A Nanobody Against an Archaeal Helical Protein: Sixteen Trials at One Interface

The target was UPF0147 protein JW945_06065 from a Methanomicrobia archaeon; the sequence used may be one domain of it. The binder was a nanobody, a single antibody domain that makes contact mainly through three loops, CDR1 to CDR3. Residues are numbered sequentially along each chain.

Target sequence: MEPADKDEVVHRCIEMLDEILGDTTVPRNLRRSAGELKDQLLNDEESLAMRVASVISDFDDLSSNPNTPAHTRAQIWSIVSQLETISGED

Starting design: QVQLVESGGGSVQAGGSLRLSCAASGKTIRTAIYGWFRQAPGKEREGVAALWTIDMSTYYADSVKGRFTVSLDNAKNTVYLQMNSLKPEDTALYYCAAFVKELDPSGNPIGKLYWGQGTQVTVSA

Every structure and outcome here was computed, not measured: each effect is a structure prediction model's score for the interface, and no experiment has confirmed any of them.

In the starting model, the nanobody lay against a mostly helical face of the target. Binder residues I33 (CDR1), F37 (framework), A50 (CDR2) and L113 (CDR3) gathered around the target's W77, while F99 (CDR3) covered the target's I56, F59 and D60. Charged pairs ringed this apolar center: binder R30 with target D60, and binder D55 with target R73. At the edge, binder W115 hydrogen-bonded to target E84. Each candidate below was compared with the baseline, meaning the best design so far.

1. The first candidate carried the edit K112R, in CDR3. K112 had no steady contact with the target. In the K112R variant, predicted recognition of the target was intact, and the baseline stayed as it was. R112 made no steady contact either, though the neighboring L113 now reached the target's V80. The likely reason is that the edit kept the positive charge at a position that did little in the interface.

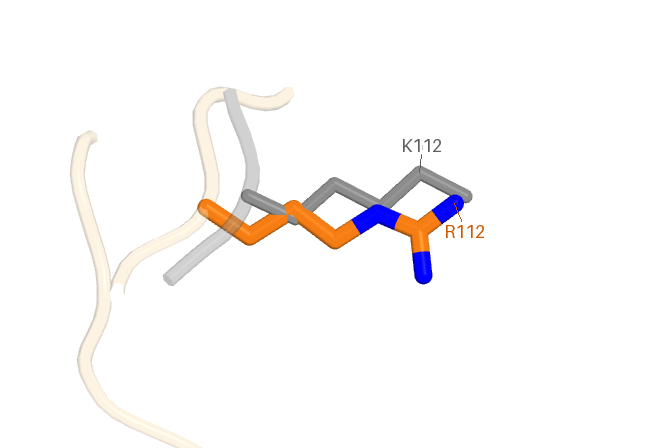
K112R in CDR3, with the old side chain in gray and the new one in orange; no target residue, which would be blue, is close enough to be drawn. These views use one predicted model apiece and draw its polar contacts as dashes; the description keeps to bonds found in a majority of the models.

2. This candidate combined W52R and I54P in CDR2 with F99W in CDR3. W52 lay against the target's S63 and R73 and hydrogen-bonded to the backbone of S63; I54 touched S64 lightly; F99 covered I56, F59 and D60. The triple variant, set against the running best, was predicted to be a weaker binder of the target, so the baseline was kept. The model gave no pose reliable enough to show new contacts. W52R would have brought a positive charge near the target's own R73, a possible cost, but the three edits cannot be separated.

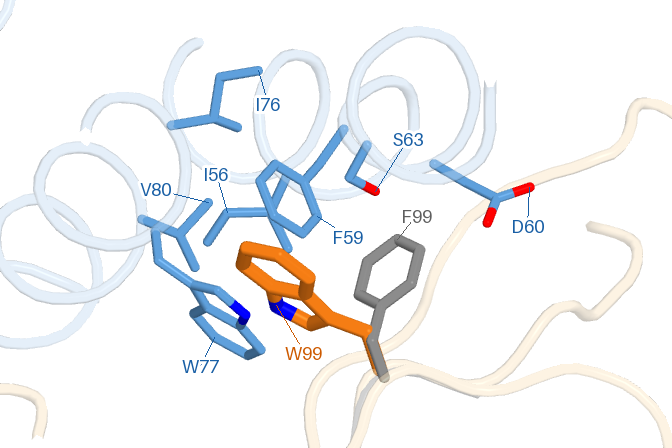
F99W, laid onto the earlier design's pose, with target residues I56, F59, D60, S63, I76, W77 and V80.

3. Next came I54D alone, in CDR2, where I54 made only slight contact with the target's S64. Our calculations indicated that I54D disfavored complex formation with the target, and the edit was dropped. Again no trustworthy pose was available for reading contacts. A plausible reason is that a charged side chain pays more than an apolar one to give up water at the interface.

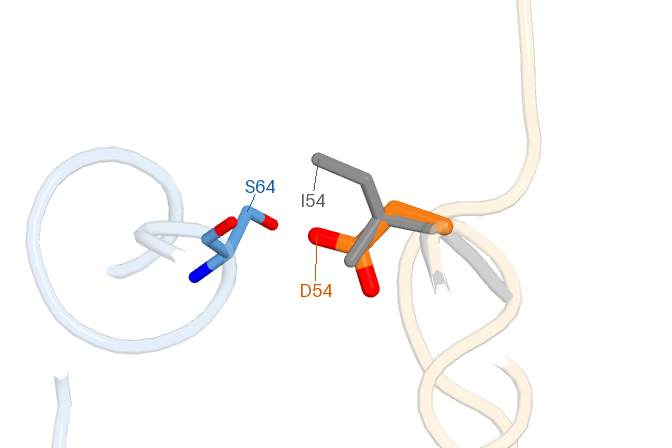
I54D, laid onto the earlier design's pose, with target residue S64.

4. The edit F99L replaced an aromatic CDR3 side chain with a smaller, aliphatic one. F99 had packed against the target's I56, F59 and D60. Going by the model, my guess is that F99L strengthens binding, and L99 entered the baseline. Yet L99 kept only the contact with D60, so the listed contacts do not explain the gain.

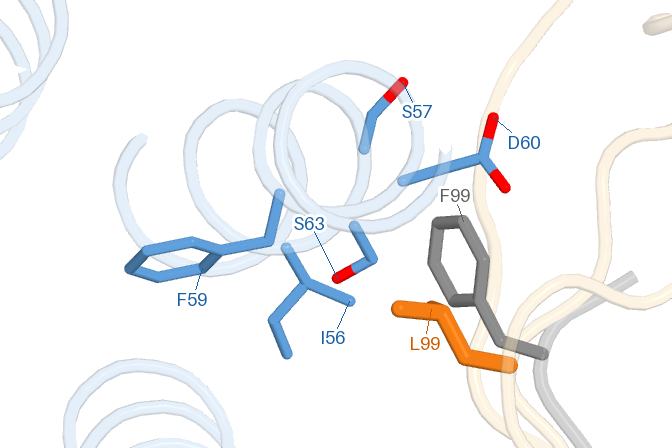
F99L, with target residues I56, S57, F59, D60 and S63.

5. Three edits came together: A32L and Y34T in CDR1, and S57G in CDR2. A32 lightly touched the target's D60, S63 and S64; Y34 had no steady contact; the binder's S57 hydrogen-bonded to the target's R73. In the A32L, Y34T, S57G variant, predicted recognition of the target was better, and all three edits were carried forward. L32 now packed against D60, T34 brushed W77, and G57 kept only a slight contact with R73. The backbones of binder W36 and A49 gained hydrogen bonds to W77, while L99 lost its contact with D60 and K101 a salt bridge with D61. The larger apolar side chain at 32 may have helped, but the trial does not isolate it.

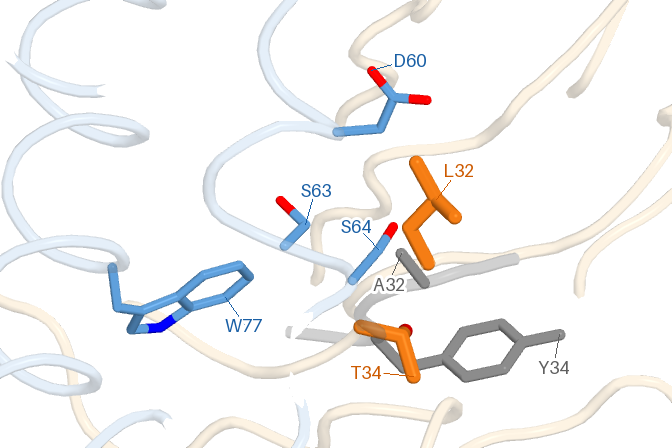
A32L and Y34T, with target residues D60, S63, S64 and W77.

6. This candidate joined T34Y in CDR1 to N108K and K112R in CDR3. T34 lightly touched the target's W77, K112 lightly touched I56, and N108 had no steady contact. The triple variant, set against the running best, was predicted to be a weaker binder of the target; the baseline was unchanged. None of the three new side chains made steady contact. Also gone were the backbone hydrogen bonds from W36 and A49 to W77, and a salt bridge between binder R45 and target E84. Those losses fit the result, though no single edit can be blamed.

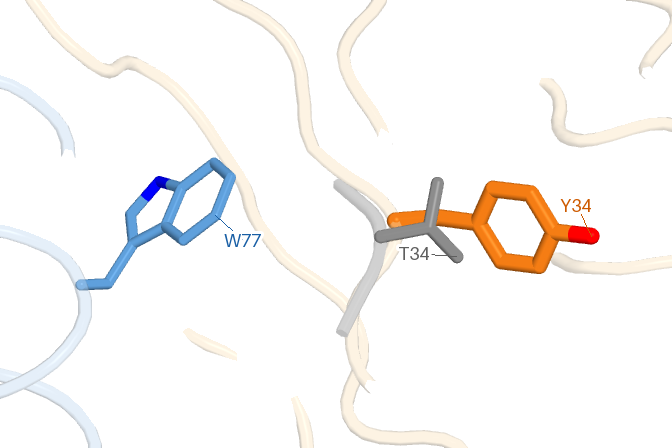
T34Y, with target residue W77.

7. K101R tested one positive charge against another in CDR3. K101 packed against the target's D60 and formed a salt bridge with it. Our calculations indicated that K101R strongly disfavored complex formation with the target, and K101 was retained. R101 kept the salt bridge but not the packing. W115 gained a hydrogen bond to E84, while the W36 and A49 backbone bonds to W77 and the R45 salt bridge with E84 disappeared. Since the charge was unchanged, arginine's greater bulk is the likelier culprit.

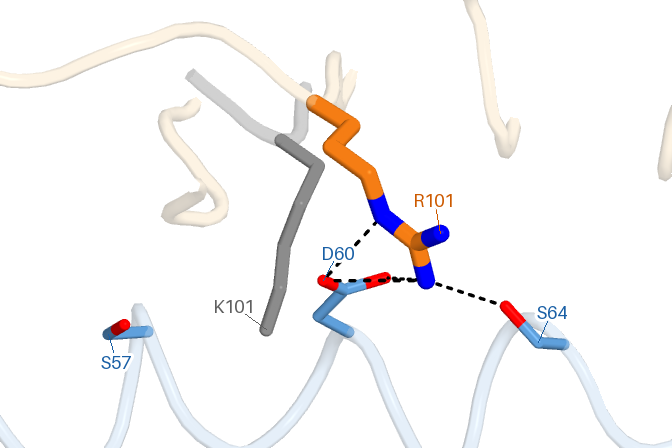
K101R, with target residues S57, D60 and S64.

8. The next candidate paired A50Y in CDR2 with I110L in CDR3. A50 sat against the target's W77, and I110 against the target's S57. Going by the model, my guess is that the pair weakens binding, and by a large margin; neither edit was kept. No dependable pose showed where the new side chains went. Tyrosine is far larger than alanine and may not have fitted beside W77, but the two edits were not tested apart.

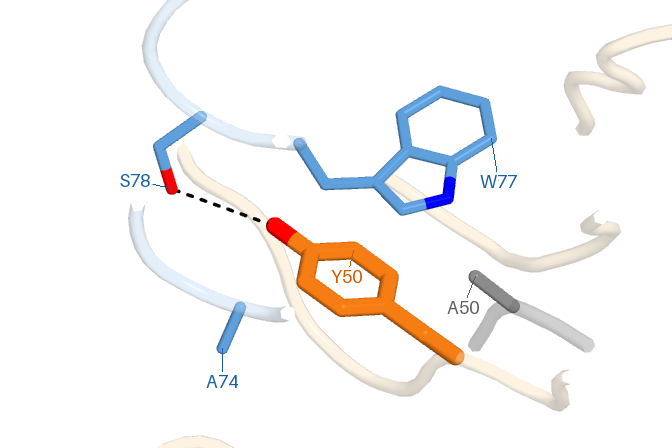
A50Y, with target residues A74, W77 and S78.

9. W52F and I54A both trimmed side chains in CDR2. W52 packed against the target's S63, R73 and I76, and I54 against S64 and P66. In the W52F, I54A variant, predicted recognition of the target was far better, and both edits joined the baseline. F52 held on to R73 and I76, and A54 to S64. Binder R45 gained hydrogen bonds to the side chain and backbone of S81, while I110 lost its contact with S57. Smaller apolar side chains perhaps let the surfaces fit more closely, though the credit cannot be divided.

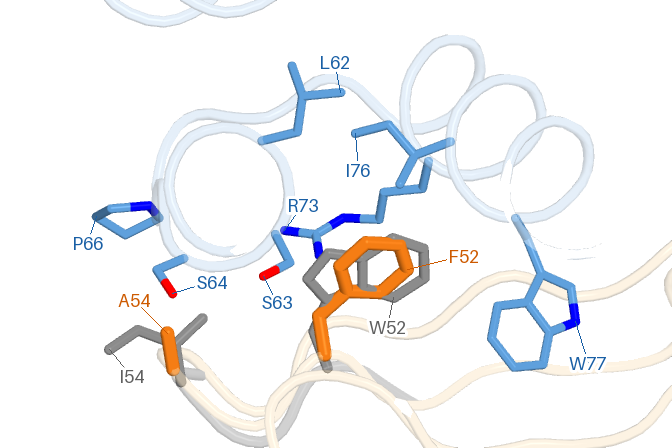
W52F and I54A, with target residues L62, S63, S64, P66, R73, I76 and W77.

10. L113I exchanged one aliphatic CDR3 side chain for another of equal size but different branching. L113 packed against the target's I56, V80 and E84. The L113I variant, set against the running best, was predicted to be a stronger binder of the target, and I113 was carried forward. It kept all three contacts and added L83, which probably helped by enlarging the apolar contact. K101's packing on D60 and a backbone-to-backbone hydrogen bond between G111 and S57 were lost.

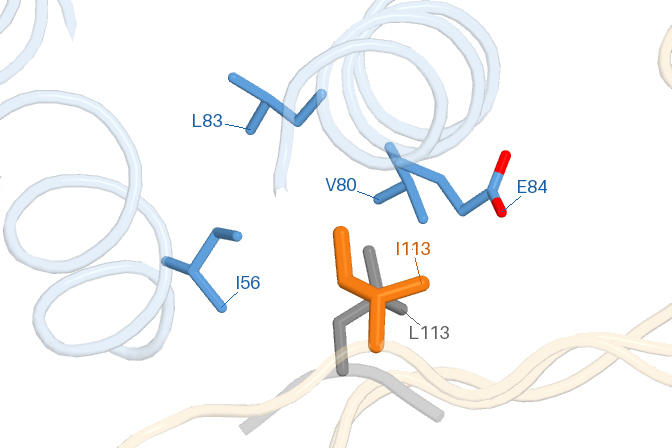
L113I, with target residues I56, V80, L83 and E84.

11. G111L put a bulky side chain where CDR3 had none. The backbone of G111 hydrogen-bonded to the target's S57. Our calculations indicated that G111L strongly disfavored complex formation with the target, so the glycine remained. L111 packed against I56, S57, F59 and D60, but its backbone bond to S57 was gone, as was K101's hydrogen bond to the backbone of S57. The new apolar contacts apparently did not repay those lost polar ones.

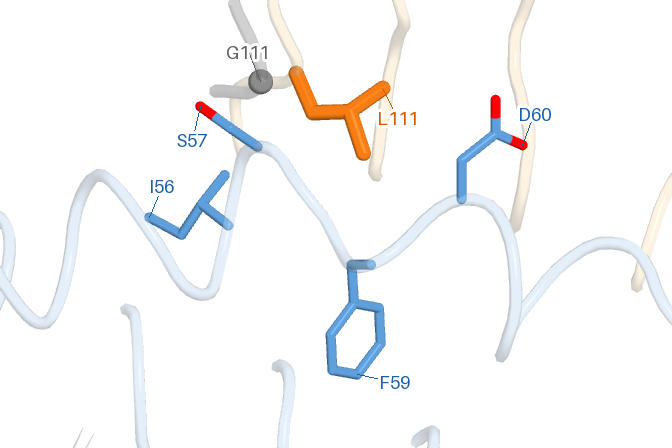
G111L, with target residues I56, S57, F59 and D60.

12. Here G35L in CDR1, A50I in CDR2 and K112L in CDR3 were made together. G35 touched the target's W77 lightly, A50 packed against it, and K112 grazed I56. Going by the model, my guess is that this combination weakens binding, again by a large margin; the baseline stood. No pose was reliable enough to give contacts. Crowding near W77 is a reasonable suspicion, since two small residues there were enlarged, but the trial cannot say which edit mattered.

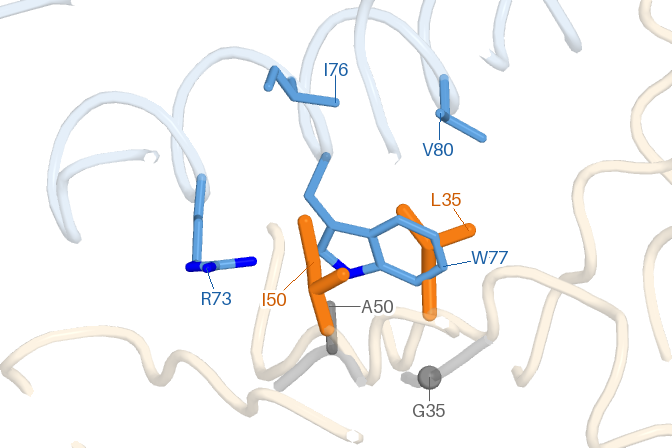
G35L and A50I, laid onto the earlier design's pose, with target residues R73, I76, W77 and V80.

13. K112R was tried again, now on the improved baseline, where K112 lightly touched the target's I56. In the K112R variant, predicted recognition of the target was intact, and lysine was kept. R112 made the same light contact with I56. As before, an exchange that preserved charge at a marginal position appeared to change little.

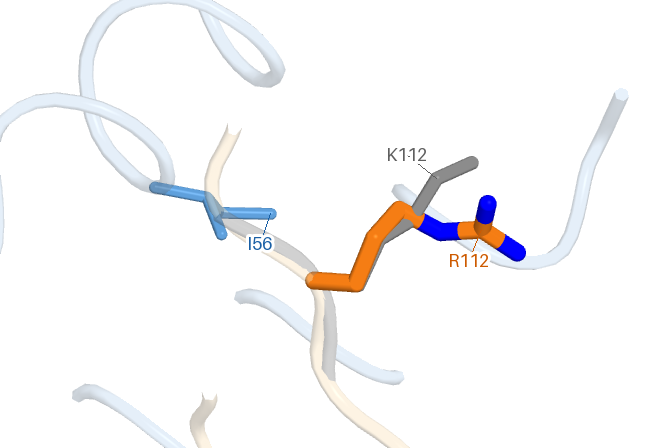
K112R on the later baseline, with target residue I56.

14. T34M lengthened a CDR1 side chain that only brushed the target's W77. The T34M variant, set against the running best, was predicted to be a weaker binder of the target, and T34 stayed. M34 touched W77 just as lightly. K101 regained its packing on D60, but I33 lost its contact with F59. That lost apolar contact may account for the result.

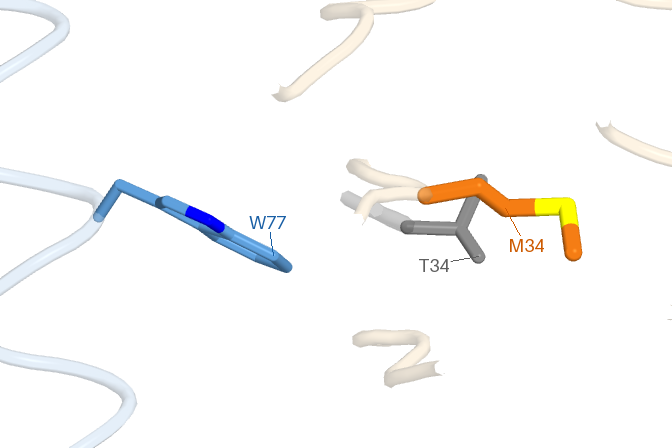
T34M, with target residue W77.

15. L99I returned to the CDR3 position edited earlier. In the current baseline L99 packed against the target's F59. Our calculations indicated that L99I favored complex formation with the target, and I99 entered the baseline. It packed against I56, F59 and V80, and L32 now reached F59 as well. The broader apolar contact is the probable reason.

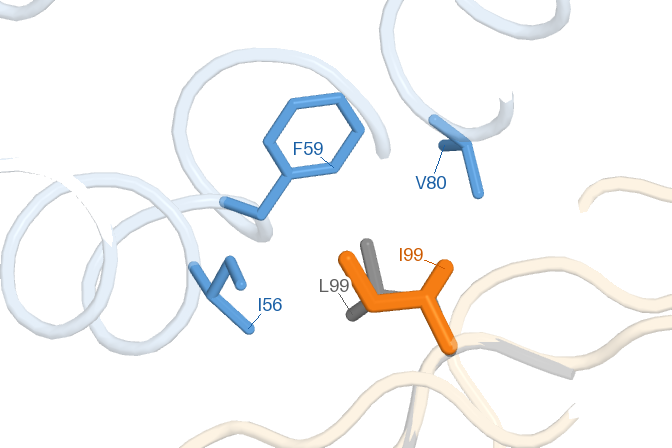
L99I, with target residues I56, F59 and V80.

16. L32S replaced an apolar CDR1 side chain with a small polar one. L32 packed against the target's F59 and D60. Going by the model, my guess is that L32S weakens binding, by a large margin, and L32 was kept. No reliable pose showed what S32 touched. Serine offers little apolar surface to set against F59, which probably explains the loss.

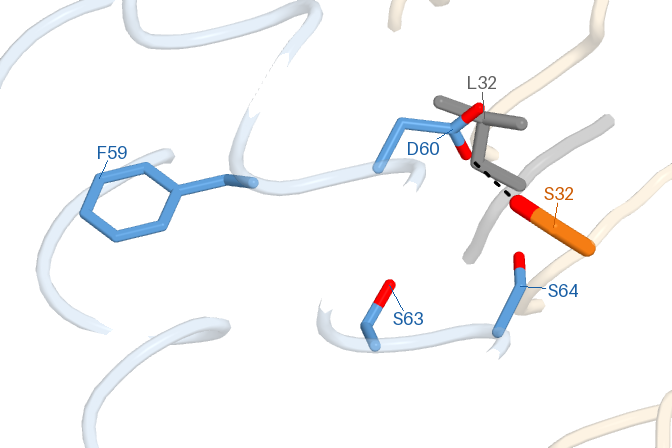
L32S, with target residues F59, D60, S63 and S64.

The best design was therefore the baseline left by trial 15, predicted to be far better than the start. It carried A32L, Y34T, W52F, I54A, S57G, F99I and L113I.

Best design: QVQLVESGGGSVQAGGSLRLSCAASGKTIRTLITGWFRQAPGKEREGVAALFTADMGTYYADSVKGRFTVSLDNAKNTVYLQMNSLKPEDTALYYCAAIVKELDPSGNPIGKIYWGQGTQVTVSA

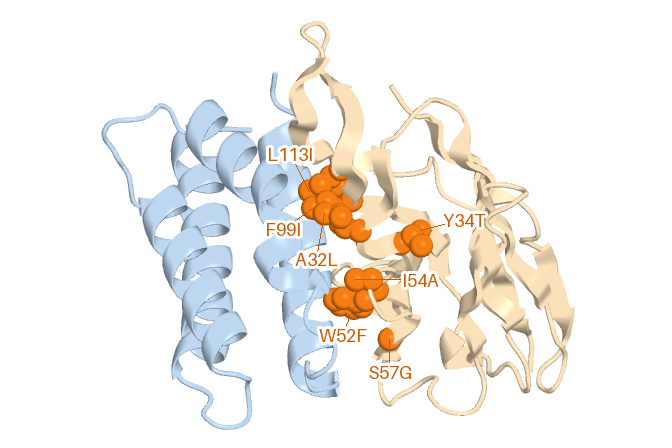
The whole final complex, with the target in pale blue, the binder in pale orange and the side chains that differ from the start as orange spheres.

What this target wants, as far as the predictions go, is an apolar center held in place by a few polar bonds. They favor leucine at binder position 32, against F59, and isoleucine at 99 and 113, against the strip formed by I56, F59, V80 and L83. At 52 they favor phenylalanine beside R73 and I76, and at 54 a small apolar alanine near S64, although those two edits were tested only as a pair.

Around W77 the predictions favor small residues. Enlarging A50 accompanied large losses twice, each time with other edits present. Threonine at 34 looked better than methionine, while tyrosine there was judged only in combinations. G111 is best left without a side chain, its backbone bonded to S57.

Among the charges, R30 facing D60, D55 facing R73 and R45 facing E84 are worth keeping, though none was edited. Lysine is preferred at 101, where arginine fared much worse; at 112 either serves. The edits to avoid are a charge at 54, a small polar residue at 32 and bulk at 111.